Engineer: The target is a type II toxin-antitoxin system RelE/ParE family toxin from the Telluria group.

Target sequence: MVRWSLAAAKLLAQTLEHIDTQDPGTALIIMQRVQSALDLIVLHPALGTPTTRPGIRWFAIPKTGHLIEYRAGKTGITVTRWARQARRRKG

Starting nanobody, numbered sequentially along the chain: QVQLVEYGGGSVQAGGYLRLSCVASGSIRNFYSIGWYRQAPGKERELVASITLLDITDYADSVKGRFTISRDNAKNTVYLQMNSLKPEDTAVYYCAAPRSVRKDNTYWGQGTQVTVSS

Predicted starting complex, target first:
């Protein structure tokens, strides 16, 4: 099961509204890519990269320029953050 | 073009329950969100509940805790489980699918009557 924190859901909605203003139809494509990534994370909760906060991992959503942070619990995945992906200069 | 068809309306006594279904003629993965709206006689149409492709839900304050929206992609169907019904829930219930976040090009079903008697 996948849940979204209020904060993450609001940030996602802001991003999609902005995208929809500029490129109608692209917001749906972004949503579909996020859904596919979450389907994969549900099957493989350790797929994302650990953060410094215990139990929180991040995962870059392919072809969206964005990432999610999530916590894997006993009953499923909670998405705790939606953010624009930084360039890999840190990596 | 997409068609949305509502099922499950009817008459119940206060405190009862109903489950509405909205069946889409195509894949519901092709809609940003699908929602339920209602309109009572002499009143403006209001949002009752919506659900996005990512299962993010939103509810009107008047139904929060009593109604639950859900989706089944395999059946191309969105459900509204209505519990603890009150006479003020009496209305025509419409399924709607906006094509965008800004709700441009919204598709509407024909509506189904829900009547709750005291």
């Amino acid at each position: 099961m996948v849940r979204w924190s209020l904060a993450a859901a609001k940030l996602l909605a802001q991003t999609l509204e902005h995208i929809d203003t500029q490129d109608p139809g692209t917001a749906l494509i972004i949503m579909q890519r996020v859904q596919s990534a979450l389907d994969l994370i549900v099957l493989h909760p350790a797929l994302g990269t650990p953060t410094t906060r215990p139990g929180i991992r991040w995962f870059a959503i392919p072809k969206t320029g964005h990432l999610i942070e999530y916590r894997a619990g006993k009953t499923g995945i909670t998405v705790t953050r939606w953010a624009r992906q930084a360039r890999r200069r840190k990596g | 073009q997409v068609q949305l068809v509502e099922y499950g309306g009817g008459s119940v006594q206060a405190g009862g329950y109903l489950r509405l279904s909205c069946v889409a003629s195509g894949s519901i993965r092709n809609f940003y969100s699908i929602g339920w709206y209602r309109q009572a006689p002499g009143k403006e149409r209001e949002l009752v509940a919506s659900i996005t492709l990512l299962d993010i839900t939103d509810y009107a304050d008047s139904v929060k805790g009593r109604f639950t929206i859900s989706r089944d992609n395999a059946k191309n169907t969105v459900y509204l489980q209505m519990n603890s019904l009150k006479p003020e829930d009496t209305a025509v219930y419409y399924c709607a699918a906006p094509r965008s976040v800004r709700k441009d090009n919204t598709y509407w079903g024909q509506g189904t009557q829900v009547t709750v008697s005291s």

Analyst: Every structure and binding outcome here is a computational prediction, not a measurement.

Engineer: Suppose the binder takes N30L, Y32H and L54G. In CDR1, Asn30 grazes target Leu28 and Gln32, and Tyr32 rests on target Met31. In CDR2, Leu54 contacts target Trp4, Met31, Val34 and Gln35. What happens?

Analyst: Predicted binding weakens sharply, with no reliable placement. Glycine removes a well-connected hydrophobic side chain, a plausible cause, though any of the mutations could contribute.

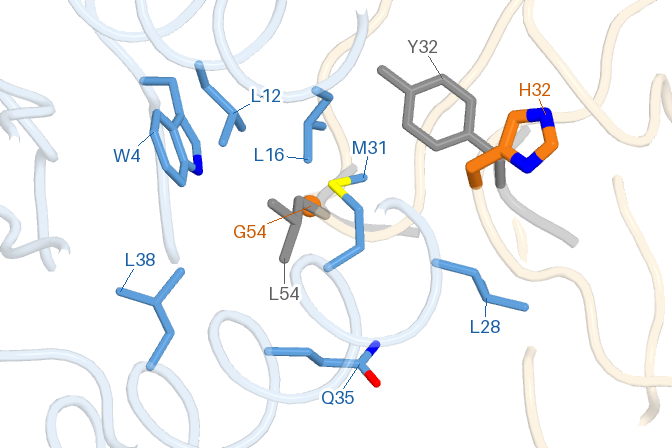
L54G and Y32H on the earlier pose, with old side chains gray, new ones orange, and target residues including Trp4 and Met31 blue. Dashes in these pictures mark polar contacts in a single prediction; only those that persist from model to model count as bonds in the text.

Engineer: Do L54V, I56Y and V101H tighten or loosen the complex? Besides Leu54, they replace CDR2's Ile56, against target Trp4 and Ala9, and CDR3's Val101, against target Leu16, Glu17 and Asp20.

Analyst: They loosen the modelled complex greatly, leaving its arrangement uncertain. Reshaping several nonpolar contacts at once may spoil the fit.

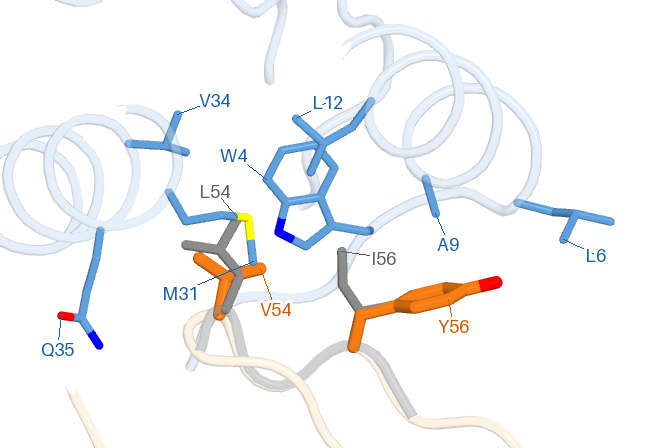
L54V and I56Y on the earlier pose, near target Trp4, Ala9 and Val34.

Engineer: Tell me plainly whether Y32R and V101R help or harm. The old residues lie against target Met31 and the Leu16, Glu17, Asp20 patch, respectively.

Analyst: They help predicted binding, and this variant becomes the working design. Both arginines form salt bridges with target Asp20, and Arg32 also lies against target Leu28 and Met31. Binder Leu54 gains a backbone hydrogen bond to target Trp4. Complementing the acidic Asp20 probably pays, though neither mutation can claim sole credit.

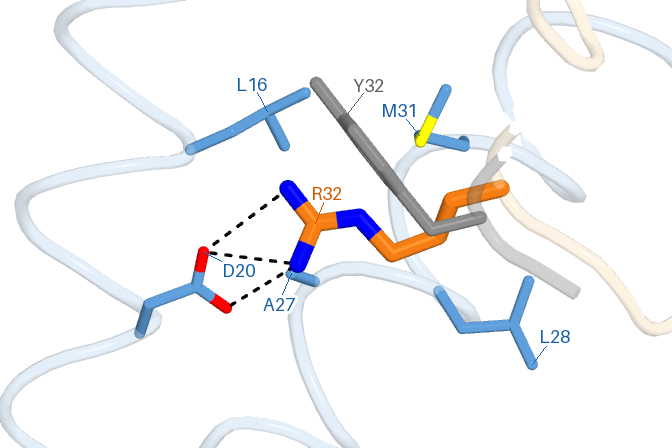
Y32R beside target Asp20, Leu28 and Met31.

Engineer: Suppose we add L54F, I56V and R101G, changing both CDR2 residues on target Trp4 and an arginine paired with target Asp20?

Analyst: Binding would likely fall steeply, and no dependable pose emerges. Glycine forfeits the salt bridge, while phenylalanine may crowd Leu54's site.

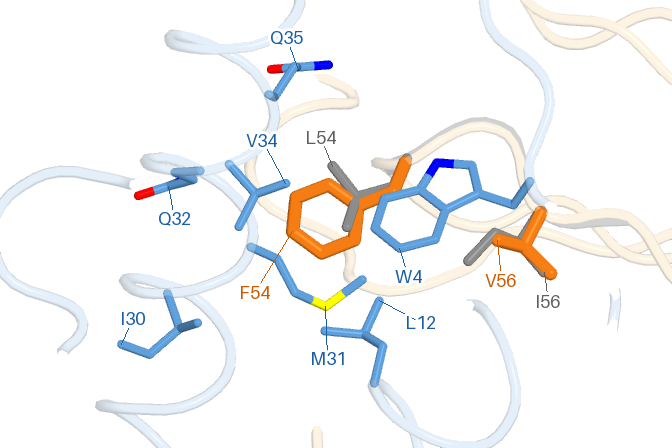
L54F and I56V on the earlier pose, near target Trp4, Met31 and Val34.

Engineer: Do N30A, L53A and L54V tighten or loosen things? Asn30 is peripheral and Leu54 reaches target Val34. CDR2's Leu53 contacts target Met31, Gln32 and Gln35, with a backbone hydrogen bond to Gln35.

Analyst: The modelled complex is much looser. The binder shifts pose, and none of the new residues keeps a steady contact. Shrinking both leucines probably removes too much of the surface that grips this helix.

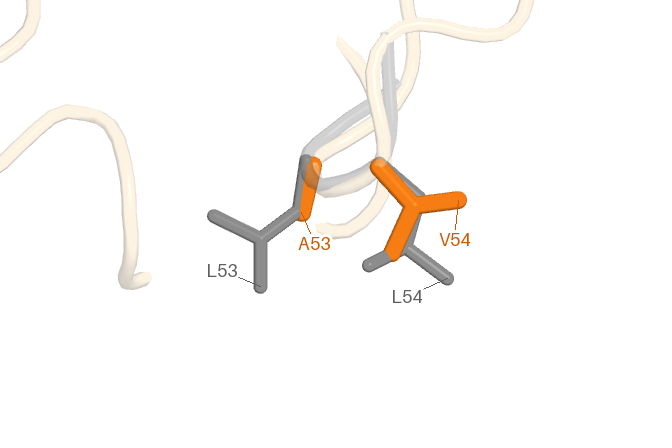
L54V and L53A, with the old binder laid onto the new pose and no target residue close enough to draw.

Engineer: Do R32F and R99V help or harm? Arg32 touches target Asp20, Leu28 and Met31, while CDR3's Arg99 has no steady partner.

Analyst: They harm predicted binding badly, leaving no trustworthy pose. A salt bridge and two positive charges go together, so the cause is unresolved.

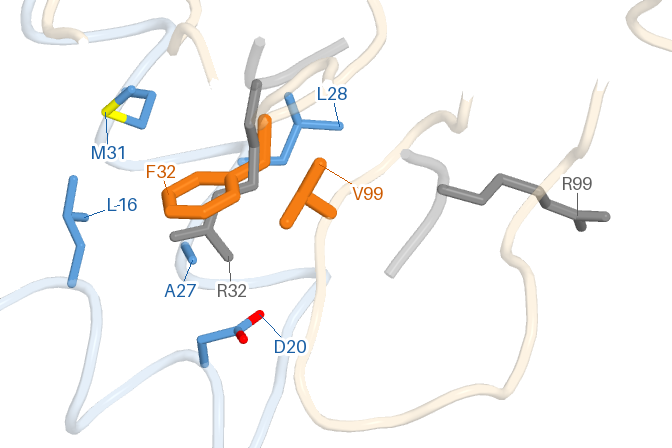
R32F and R99V, with target Leu16, Asp20, Leu28 and Met31.

Engineer: Suppose I56F, P98S and S100R come in. Ile56 sits on target Trp4 and Ala9, and CDR3's Pro98 and Ser100 make no lasting contact.

Analyst: Binding would likely improve, and all three enter the working design. Phe56 keeps those partners and reaches target Leu12, Arg100 meets target Pro24, and Ser98 stays free. Binder Leu54 lets go of target Trp4, and binder Arg32 of target Leu28. The larger ring may cover the hydrophobic patch better, but its share of the gain is unknown.

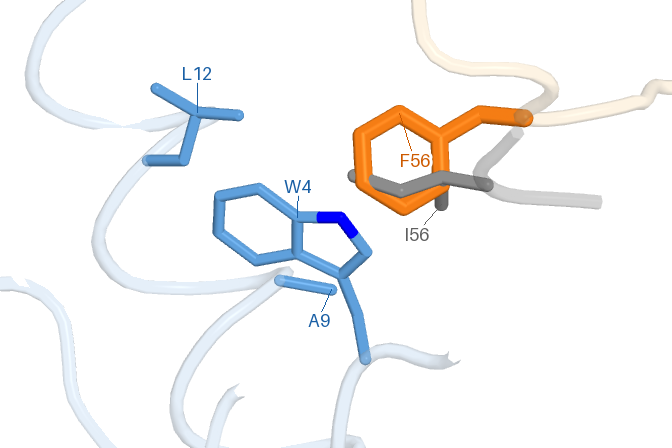
I56F beside target Trp4, Ala9 and Leu12.

Engineer: Do T52I and F56M tighten or loosen the complex? CDR2's Thr52 just brushes target Met31, and Phe56 covers target Trp4, Ala9 and Leu12.

Analyst: They loosen it greatly in the model, which finds no convincing placement. Flexible methionine may fit less well than the ring, or isoleucine may disturb the loop.

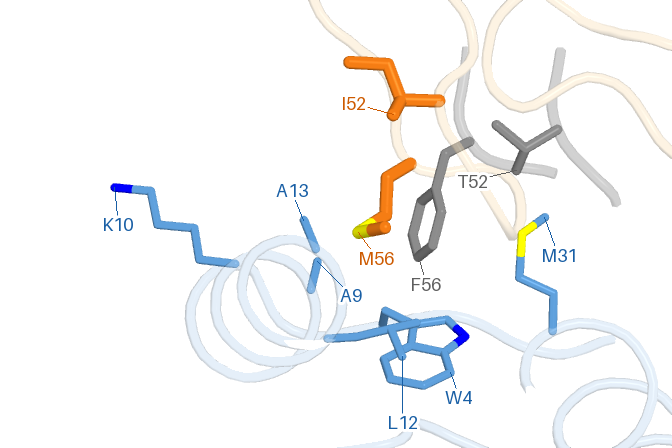
F56M and T52I near target Trp4, Ala9, Leu12 and Met31.

Engineer: Does R29Y alone help or harm? CDR1's Arg29 has a backbone hydrogen bond to target Gln32, hydrogen bonds to target Gln35 and Ser36, and a salt bridge with target Asp39.

Analyst: It harms severely in the prediction, and the pose becomes uncertain. Tyrosine is uncharged and rigid, so it probably cannot reproduce that polar network.

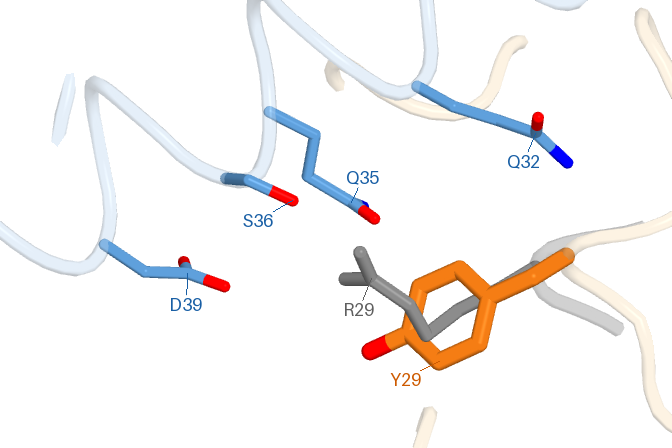
R29Y on the earlier pose, beside target Gln32, Gln35, Ser36 and Asp39.

Engineer: Suppose L53N is introduced, where leucine lies across target Met31, Gln32 and Gln35?

Analyst: Binding would probably weaken drastically. The binder moves to another pose, with Asn53 lacking any steady partner. Asparagine is near leucine's size but polar, suggesting that this site needs a nonpolar surface despite the glutamines.

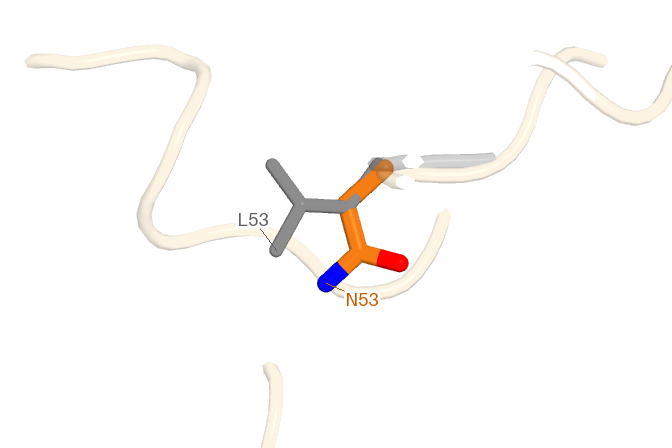
L53N, with the old binder laid onto the new pose and no target residue close enough to draw.

Engineer: Does L54V by itself tighten or loosen the complex? Leu54 now touches target Met31, Val34 and Gln35.

Analyst: It loosens the modelled complex. Val54 keeps Met31 and Val34, adds target Leu12 and a backbone hydrogen bond to target Trp4, and binder Arg101 pairs with target Glu17. But Val54 leaves target Gln35, and binder Leu53 loses its backbone bond there. Holding Gln35 seems to outweigh those gains.

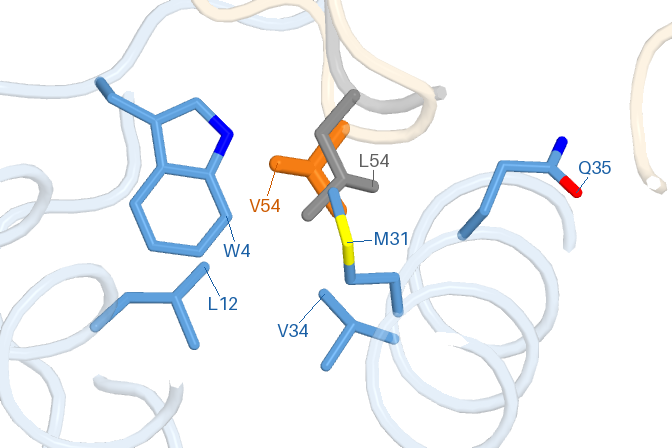
L54V among target Trp4, Leu12, Met31, Val34 and Gln35.

Engineer: Do T52R and R100K help or harm? Thr52 skims target Met31, and Arg100 rests on target Pro24.

Analyst: They harm predicted binding. Neither new residue holds a contact. Target Gln35 loses hydrogen bonds with binder Arg29 and Leu53, along with Leu53's packing, and bonds instead to binder Arg71 and Leu54's backbone. That rearrangement may be costly, as may losing Pro24.

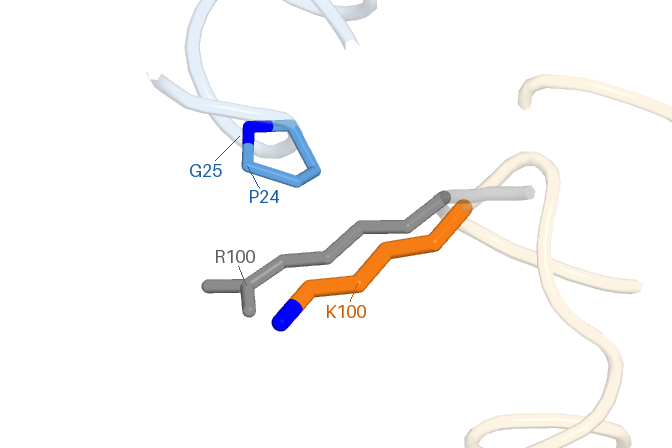
R100K near target Pro24 and Gly25.

Engineer: Suppose R29S and F56E replace the arginine bonded to target Gln35 and Asp39 and the ring on target Trp4, Ala9 and Leu12?

Analyst: Binding would probably be far weaker, with no settled pose. Serine is short and uncharged, and glutamate brings charge to a hydrophobic patch. Either could be responsible.

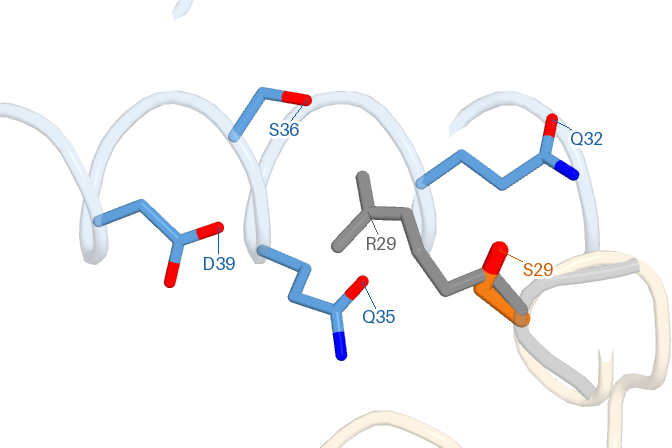
R29S on the earlier pose, near target Gln32, Gln35, Ser36 and Asp39.

Engineer: Do R32N and L53M tighten or loosen the complex? Arg32 contacts target Asp20 and Met31, and Leu53 spans target Met31, Gln32 and Gln35.

Analyst: The predicted complex is far looser and cannot be placed reliably. Asparagine offers neither charge nor much nonpolar surface, and methionine lacks leucine's branched shape, so both are suspects.

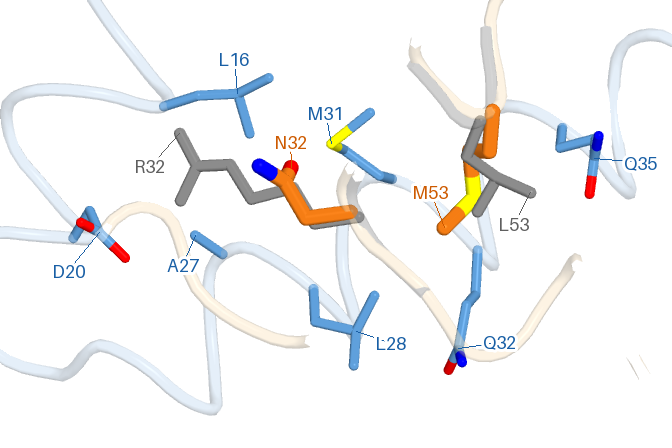
L53M and R32N near target Asp20, Met31, Gln32 and Gln35.

Engineer: Do R29H and L53R help or harm? Both old residues hold target Gln32 and Gln35.

Analyst: They harm greatly, by prediction, and no credible pose remains. Histidine probably cannot match Arg29's reach and charge, while Arg53 would put a charge beside target Met31.

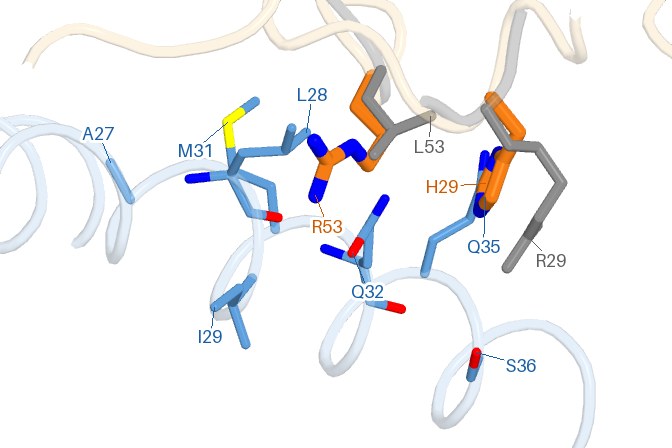
L53R and R29H on the earlier pose, near target Met31, Gln32 and Gln35.

Engineer: Suppose R32F comes alone, replacing the arginine that pairs with target Asp20 and leans on target Met31?

Analyst: Binding would likely improve, and the working design keeps it. Phe32 nestles among target Leu16, Ala27, Leu28 and Met31, while binder Arg100 takes up a salt bridge with target Asp20 and a hydrogen bond to its backbone. The ring seems to suit this hydrophobic site, with CDR3 supplying the charge. The earlier variant with R32F also carried R99V and lacked Phe56, Ser98 and Arg100, so either difference could explain the contrast.

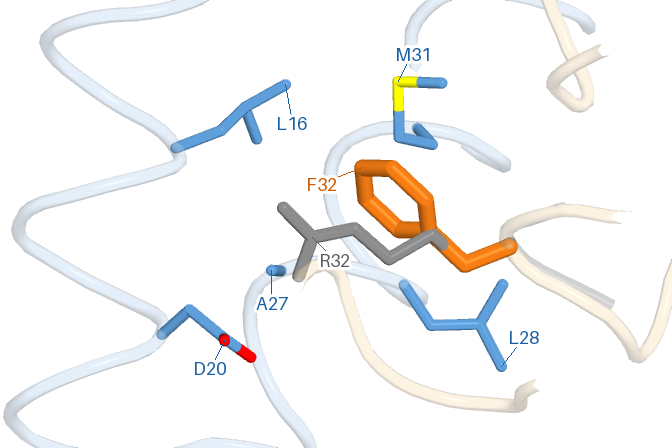
R32F among target Leu16, Asp20, Ala27, Leu28 and Met31.

Engineer: Which design is best overall?

Analyst: That one, with Y32F, I56F, P98S, S100R and V101R relative to the start. It is predicted to bind far better, with a confidently modelled interface.

Final sequence: QVQLVEYGGGSVQAGGYLRLSCVASGSIRNFFSIGWYRQAPGKERELVASITLLDFTDYADSVKGRFTISRDNAKNTVYLQMNSLKPEDTAVYYCAASRRRRKDNTYWGQGTQVTVSS

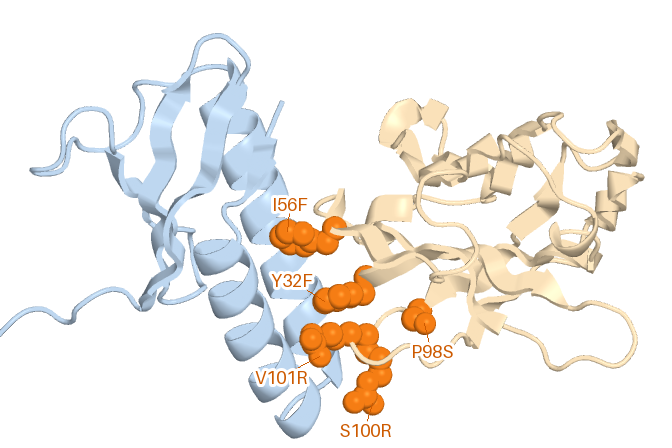
The final complex, with the target pale blue, the binder pale orange and side chains differing from the start as orange spheres.

Engineer: What does this target want from a binder?

Analyst: The predictions favor hydrophobic coverage of its helices, flanked by arginines. Binder Phe32 fills the site around target Leu16 and Met31, and binder Phe56 covers target Trp4, Ala9 and Leu12. Binder Leu53 and Leu54 grip the helix bearing Met31 and Gln35, with binder Arg29 hydrogen bonding alongside. In CDR3, Arg100, Arg101 and Arg102 gather around target Asp20, and Arg99 touches target Leu28.

They disfavor replacing Arg29, making position 53 polar, shortening Leu54 or disturbing the bonds to target Gln35. Evidence against changing Thr52, putting an acid at 56 or removing CDR3's arginines is less direct, because those mutations always come with others.